The starting design was a 94-residue minibinder against a phage tail assembly chaperone from Pseudomonas.

Target sequence: MNEATVFFSATTALFYDTNIYGAQLPADAVEITDELRESLLEAQSLGRQIVADKNGKPMAIERPGPTFEQQVERERFWRDSLLTRTDALVTRYRDEQDSGLMPSLTVEQYRQMQAYRFELRNWPASPNFPSIAHRPSAPTWLSDSAIAL

Starting binder sequence: EKTFEGEVVLDPDDPDPKIAKVTITKDDDDDDGKDKYKVKVEVRKKGEDEFKRQPVNARLLPGPPPQLEVVDMDGNLYEFEFYKNGTLTLILRV

Backbone model:
């Protein structure tokens, strides 16, 4: 019989397969069926959170929404990241102009980018901050569906 | 240096899963007394061998479990969780 035994640890919130972990299971690990693990991993892939119940067994719950402070921190990081990414484009455009080269952006694209950067700088002061639905809108040419992928 | 890997769907309009690999390297302090980390994000299609590096802004959040926040070139923010067994799970895209 080659039955793999699956465990869950409430402390780590991870599943363990004895074929991989052997005797190195957390002390609080509880045995579960492979069918339960597969069901819970599917739920996690759909955005649910895996937590322990009072008996240390895994269950799926809706993820709690972010606190206000978490929303603020994420939106500041998002804003800072976009300013950082566009800094290089500003520098390149200015260097190209100063060198007499044909700029890689049109004048209109550069103006749109600077307007976007102005809105980004002011985003934390907006009355709509940190609502994601009200983020400053990037120029369409700035988006690239191939990034991160 | 630690590496994490997981199967993710990064674009809901492209449901083919990708394999994301995140490498975290502790950077030497540059005199400000803070620990600094370099984060490298690479992605490949499932079934291909070659990872392609992604130019993203990333920050680490402490655990448990530790999380990574990433902003891609389209301005999407992603949140991943890491686990000691080396797995990586996408938990948020906004």

All structures and effects on binding described here were computed predictions, not measurements.

The binder laid its strands against a helical face of the target. At the centre, binder Val71 rested on target Phe77, Trp78 and Ser81, and binder Met73 lay against target Arg85. Binder Glu69 and Glu79 formed salt bridges with target Arg74, as did binder Glu81 with target Arg63. Each variant was made by mutating the best binder so far, the reference, and was compared with it.

## Variant 1: position 54

Valine in place of Gln54 sharply lowered predicted affinity. This loop glutamine had hydrogen-bonded to the backbone of target Ala148, which a valine side chain cannot do. The variant could not be placed reliably, so the bond may have mattered in the starting pose.

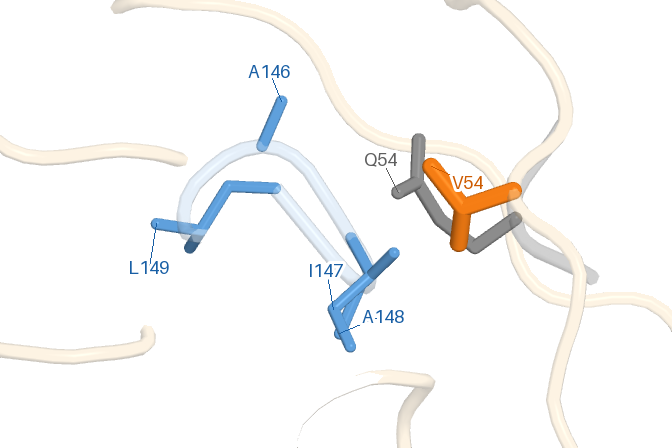
Valine (orange) in place of Gln54 (gray), overlaid on the earlier pose beside target Ala146 to Leu149 (blue). Only one of the repeated predictions is pictured each time, with dashes for its possible hydrogen bonds; only those that persist from model to model count as bonds in the text.

## Variant 2: position 93

The verdict on phenylalanine in place of Arg93 was improved predicted binding, and the variant became the reference. Neither side chain at this strand position touched the target steadily. The pose shifted and binder Asp74 lost its hydrogen bond to the backbone of target Asp144, but the contacts did not explain the gain.

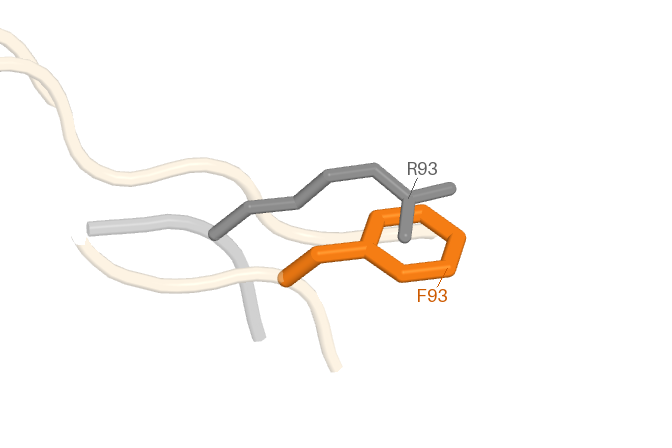
Phenylalanine in place of Arg93, with no target residue near enough to show.

## Variant 3: positions 69 and 94

With leucine in place of Glu69 and glutamine in place of Val94, modelled binding improved, and both were carried forward. Leu69 kept the glutamate's contact with target Phe77 and also packed against target Arg74. Gln94 stayed against target Ile132 while adding a hydrogen bond to target Gln71 and a backbone hydrogen bond to target Arg135. The pose shifted, and either mutation could have supplied the gain.

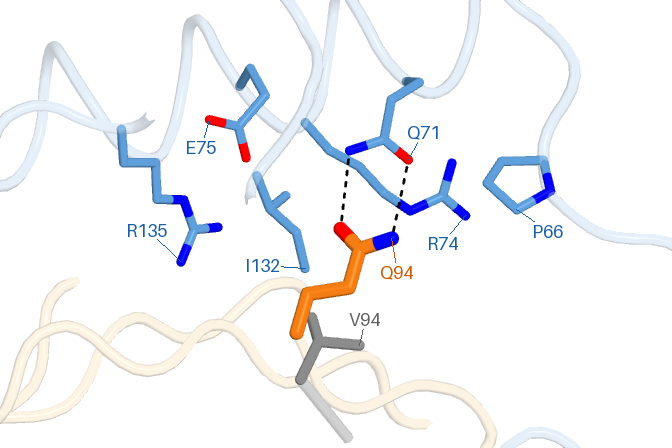
Glutamine in place of Val94 near target Gln71, Ile132 and Arg135, with the old binder overlaid on the new pose.

## Variant 4: positions 77 and 90

The variant with alanine in place of Leu77 and isoleucine in place of Leu90 was predicted to bind far worse and was dropped. Leu77 had covered target Arg74 and Phe77, and Leu90 had met target Ser45. No dependable pose remained. Alanine probably left a gap, although the two effects could not be separated.

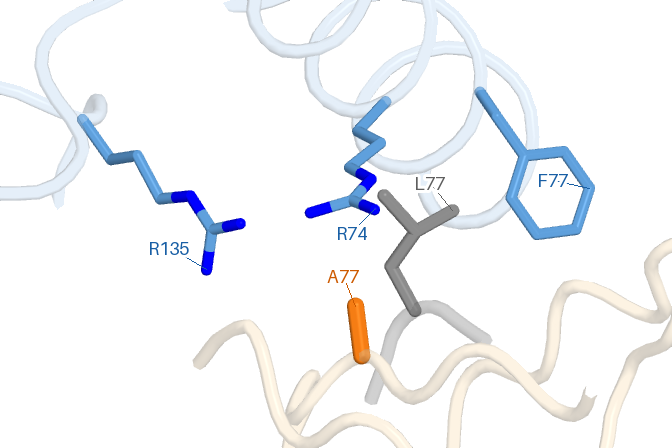
Alanine in place of Leu77, with target Arg74, Phe77 and Arg135.

## Variant 5: position 73

Glutamate in place of Met73, in a binder loop, strongly disfavored predicted binding. Methionine had packed against target Arg85 and made a backbone hydrogen bond to it. The variant found no convincing pose, suggesting that an opposite charge could not substitute for nonpolar packing along the arginine.

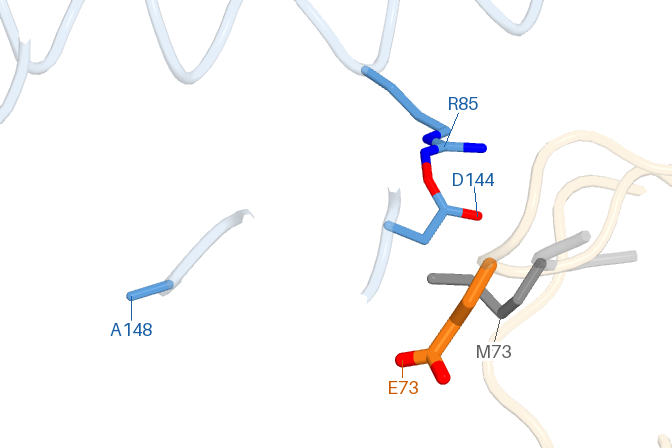
Glutamate in place of Met73, with target Arg85, Asp144 and Ala148.

## Variant 6: positions 10, 22 and 74

Phenylalanine in place of Leu10, isoleucine in place of Val22 and asparagine in place of Asp74 were together predicted to enhance affinity, giving a new reference. Phe10 reached target Leu149, whereas Leu10 had made no steady contact in the preceding reference. Position 22 stayed off the interface, and position 74 only grazed it before and after. In the shifted pose, binder Gln54, Val56 and Asp72 also closed around target Leu149. Enclosing this terminal leucine plausibly helped, though no single mutation could be credited.

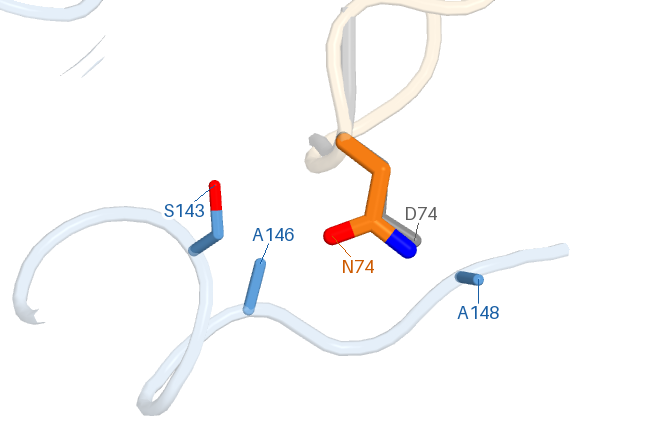
Asparagine in place of Asp74 near target Ser143, Ala146 and Ala148, with the old binder overlaid on the new pose.

## Variant 7: position 54

On this reference, valine in place of Gln54 left predicted affinity about the same and was not kept. Valine lay against target Ile147 where glutamine had met target Leu149, and binder Val56 lost its contact with that leucine. Gln54 now contributed packing instead of a hydrogen bond, which may explain why a previously costly mutation was tolerated.

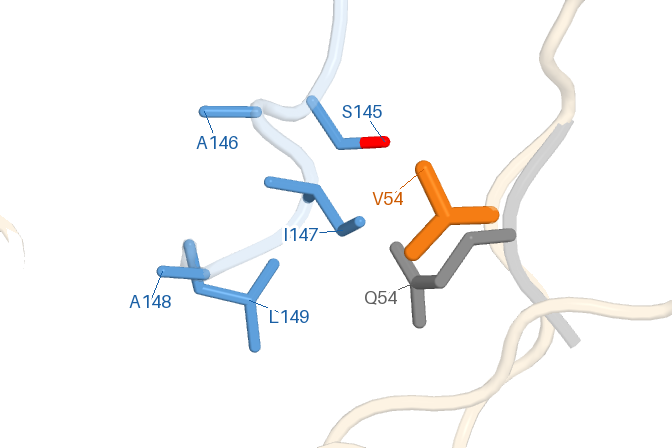
Valine in place of Gln54, with target Ser145 to Leu149.

## Variant 8: position 90

The verdict on isoleucine in place of Leu90 was greatly reduced predicted binding. Both residues only brushed the target near Gly47, but binder Tyr83, Thr89 and Leu92 lost their packing with target Gln44, Ser45 and Pro66, respectively. Branching closer to the backbone may have disturbed how this strand sat. New contacts, including a salt bridge from binder Arg59 to target Asp80, apparently did not compensate.

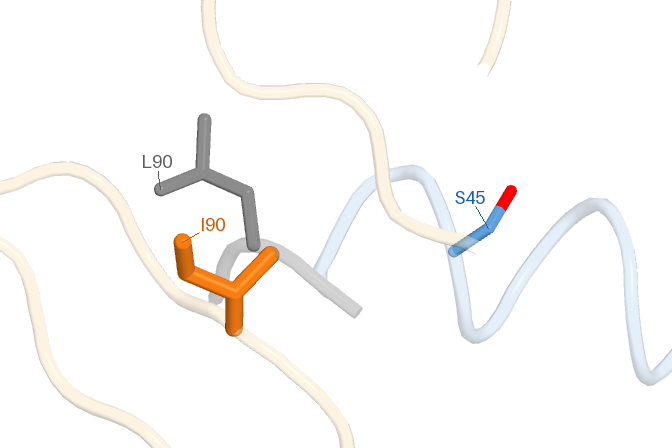
Isoleucine in place of Leu90, with target Ser45.

## Variant 9: positions 5, 10 and 92

With glutamine in place of Glu5, leucine in place of Phe10 and serine in place of Leu92, computed binding worsened greatly. Position 5 had no steady contact either way, and Leu10 still reached target Leu149. The small, polar Ser92 gave up the packing against target Pro66, and binder Gln94 lost its hydrogen bond to target Gln71. These losses were a plausible cause, but no mutation was isolated.

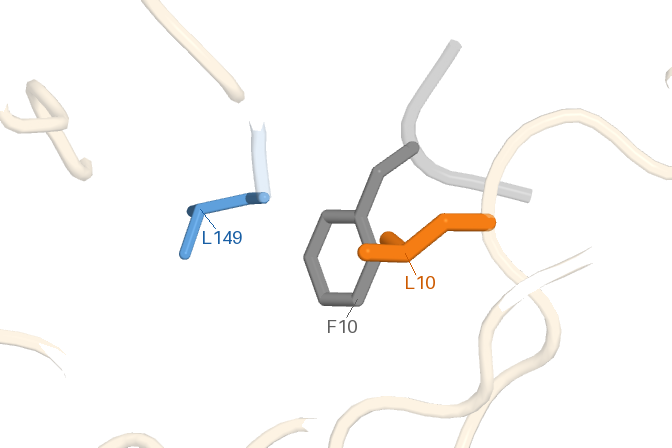
Leucine in place of Phe10, with target Leu149.

## Variant 10: positions 5 and 73

The variant with glutamine in place of Glu5 and glutamate in place of Met73 was dropped, with far weaker predicted binding. Met73 had packed against target Arg85, Ala146 and Ile147, whereas glutamate merely skimmed the arginine. The pose shifted, bringing binder Gln5 onto target Ile20 and taking binder Phe10, Gln54 and Val56 off target Leu149. The outcome matched that of the glutamate alone in variant 5.

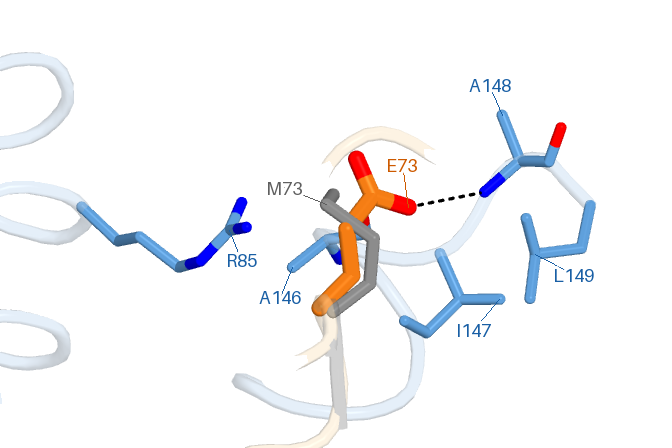
Glutamate in place of Met73 near target Arg85 and Ala146 to Leu149, with the old binder overlaid on the new pose.

## Variant 11: positions 10 and 78

Leucine in place of Phe10 together with aspartate in place of Tyr78 strongly disfavored modelled binding. Both aromatic residues had lain against target Leu149, and no reliable pose emerged without them. A smaller nonpolar surface and a new charge probably suited that leucine poorly, though each mutation's share was unresolved.

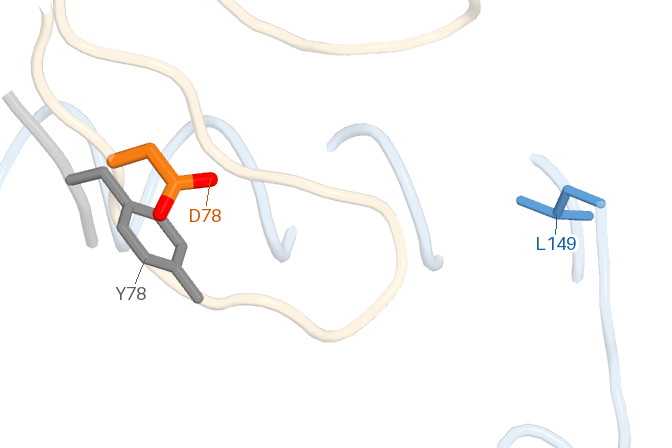
Aspartate in place of Tyr78, with target Leu149.

## Variant 12: position 79

Isoleucine in place of Glu79 was predicted to be strongly affinity-reducing. The salt bridge to target Arg74 disappeared, isoleucine made no lasting contact, and the binder adopted a different pose. The charge pair probably helped set its orientation.

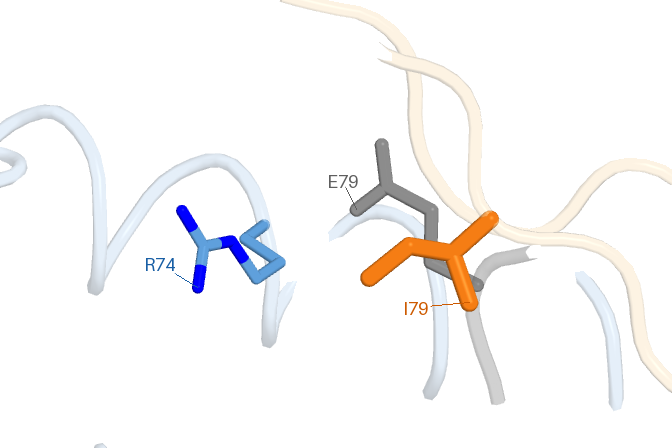
Isoleucine in place of Glu79, with target Arg74.

## Variant 13: position 70

Phenylalanine in place of Val70 lowered predicted affinity by a wide margin. Valine had lightly touched target Phe77 and Leu149, and the ring brushed only the former. Binder Gln54, Val56 and Asp72 all lost hold of target Leu149, suggesting that the added bulk disrupted its pocket.

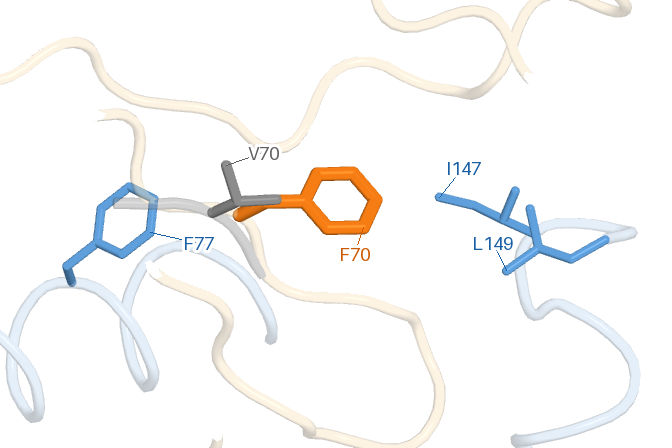
Phenylalanine in place of Val70, with target Phe77, Ile147 and Leu149.

## Variant 14: position 69

The verdict on glutamine in place of Leu69 was reduced predicted binding, a milder loss than the others. Glutamine retained the contact with target Phe77 but not with target Arg74. Binder Leu77 moved from target Phe77 to Trp78, and binder Val56 and Leu92 lost their packing. A nonpolar side chain appeared to fit this patch better.

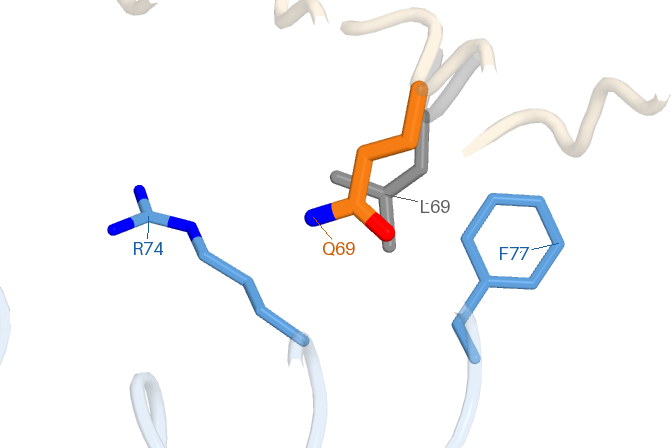
Glutamine in place of Leu69, with target Arg74 and Phe77.

## Variant 15: positions 54 and 73

With valine in place of Gln54 and glutamate in place of Met73, predicted binding worsened markedly. Position 54 lost touch with target Leu149. Glu73 made a backbone hydrogen bond to target Arg85 but reproduced none of methionine's packing. Since the valine alone had been about neutral on this reference, the glutamate was the likelier cause.

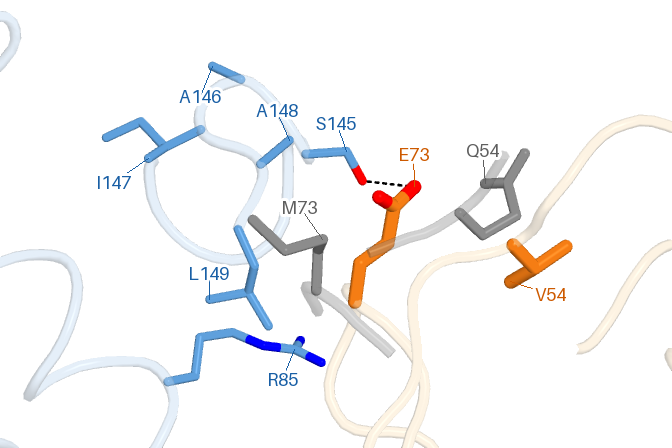
Glutamate in place of Met73 and valine in place of Gln54, with target Arg85 and Ser145 to Leu149.

## The final design and what the predictions favored

The best design was variant 6, which had a confidently modelled interface and was predicted to bind far better than the start. Its accumulated mutations gave it Phe10, Ile22, Leu69, Asn74, Phe93 and Gln94.

Final binder sequence: EKTFEGEVVFDPDDPDPKIAKITITKDDDDDDGKDKYKVKVEVRKKGEDEFKRQPVNARLLPGPPPQLLVVDMNGNLYEFEFYKNGTLTLILFQ

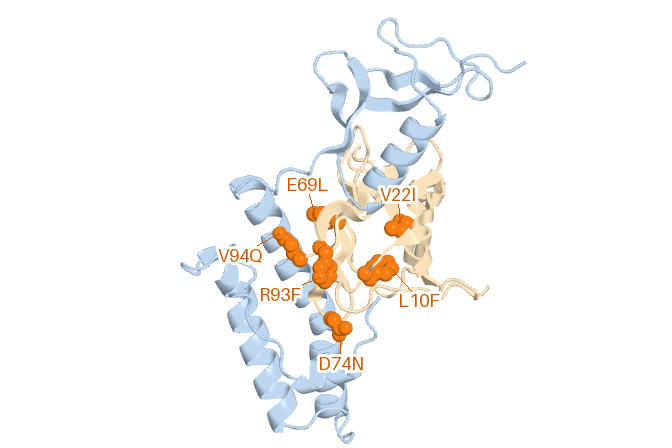
The final complex, with the target pale blue, the binder pale orange and side chains that differ from the start as orange spheres.

The predictions favored a nonpolar centre, with binder Leu69, Val71 and Leu77 covering the target helix around Arg74, Phe77 and Trp78. They also favored a grip on the target's C-terminal tail: binder Phe10, Tyr78 and their neighbours surrounded target Leu149, while binder Met73 spanned target Arg85, Ala146 and Ile147. Around these patches, acidic side chains at binder positions 79 and 81 paired with target Arg74 and Arg63, binder Leu92 covered target Pro66, and binder Gln94 hydrogen-bonded to target Gln71. Positions 71 and 81 were never varied, and positions 10, 77, 78, 92 and 94 changed only alongside others, so those preferences were less certain.

In the binder, the predictions argued against glutamate at 73, a polar residue at 69 and loss of the acid at 79. They also disfavored an aromatic ring in place of Val70 and isoleucine in place of Leu90, even though those side chains scarcely met the target.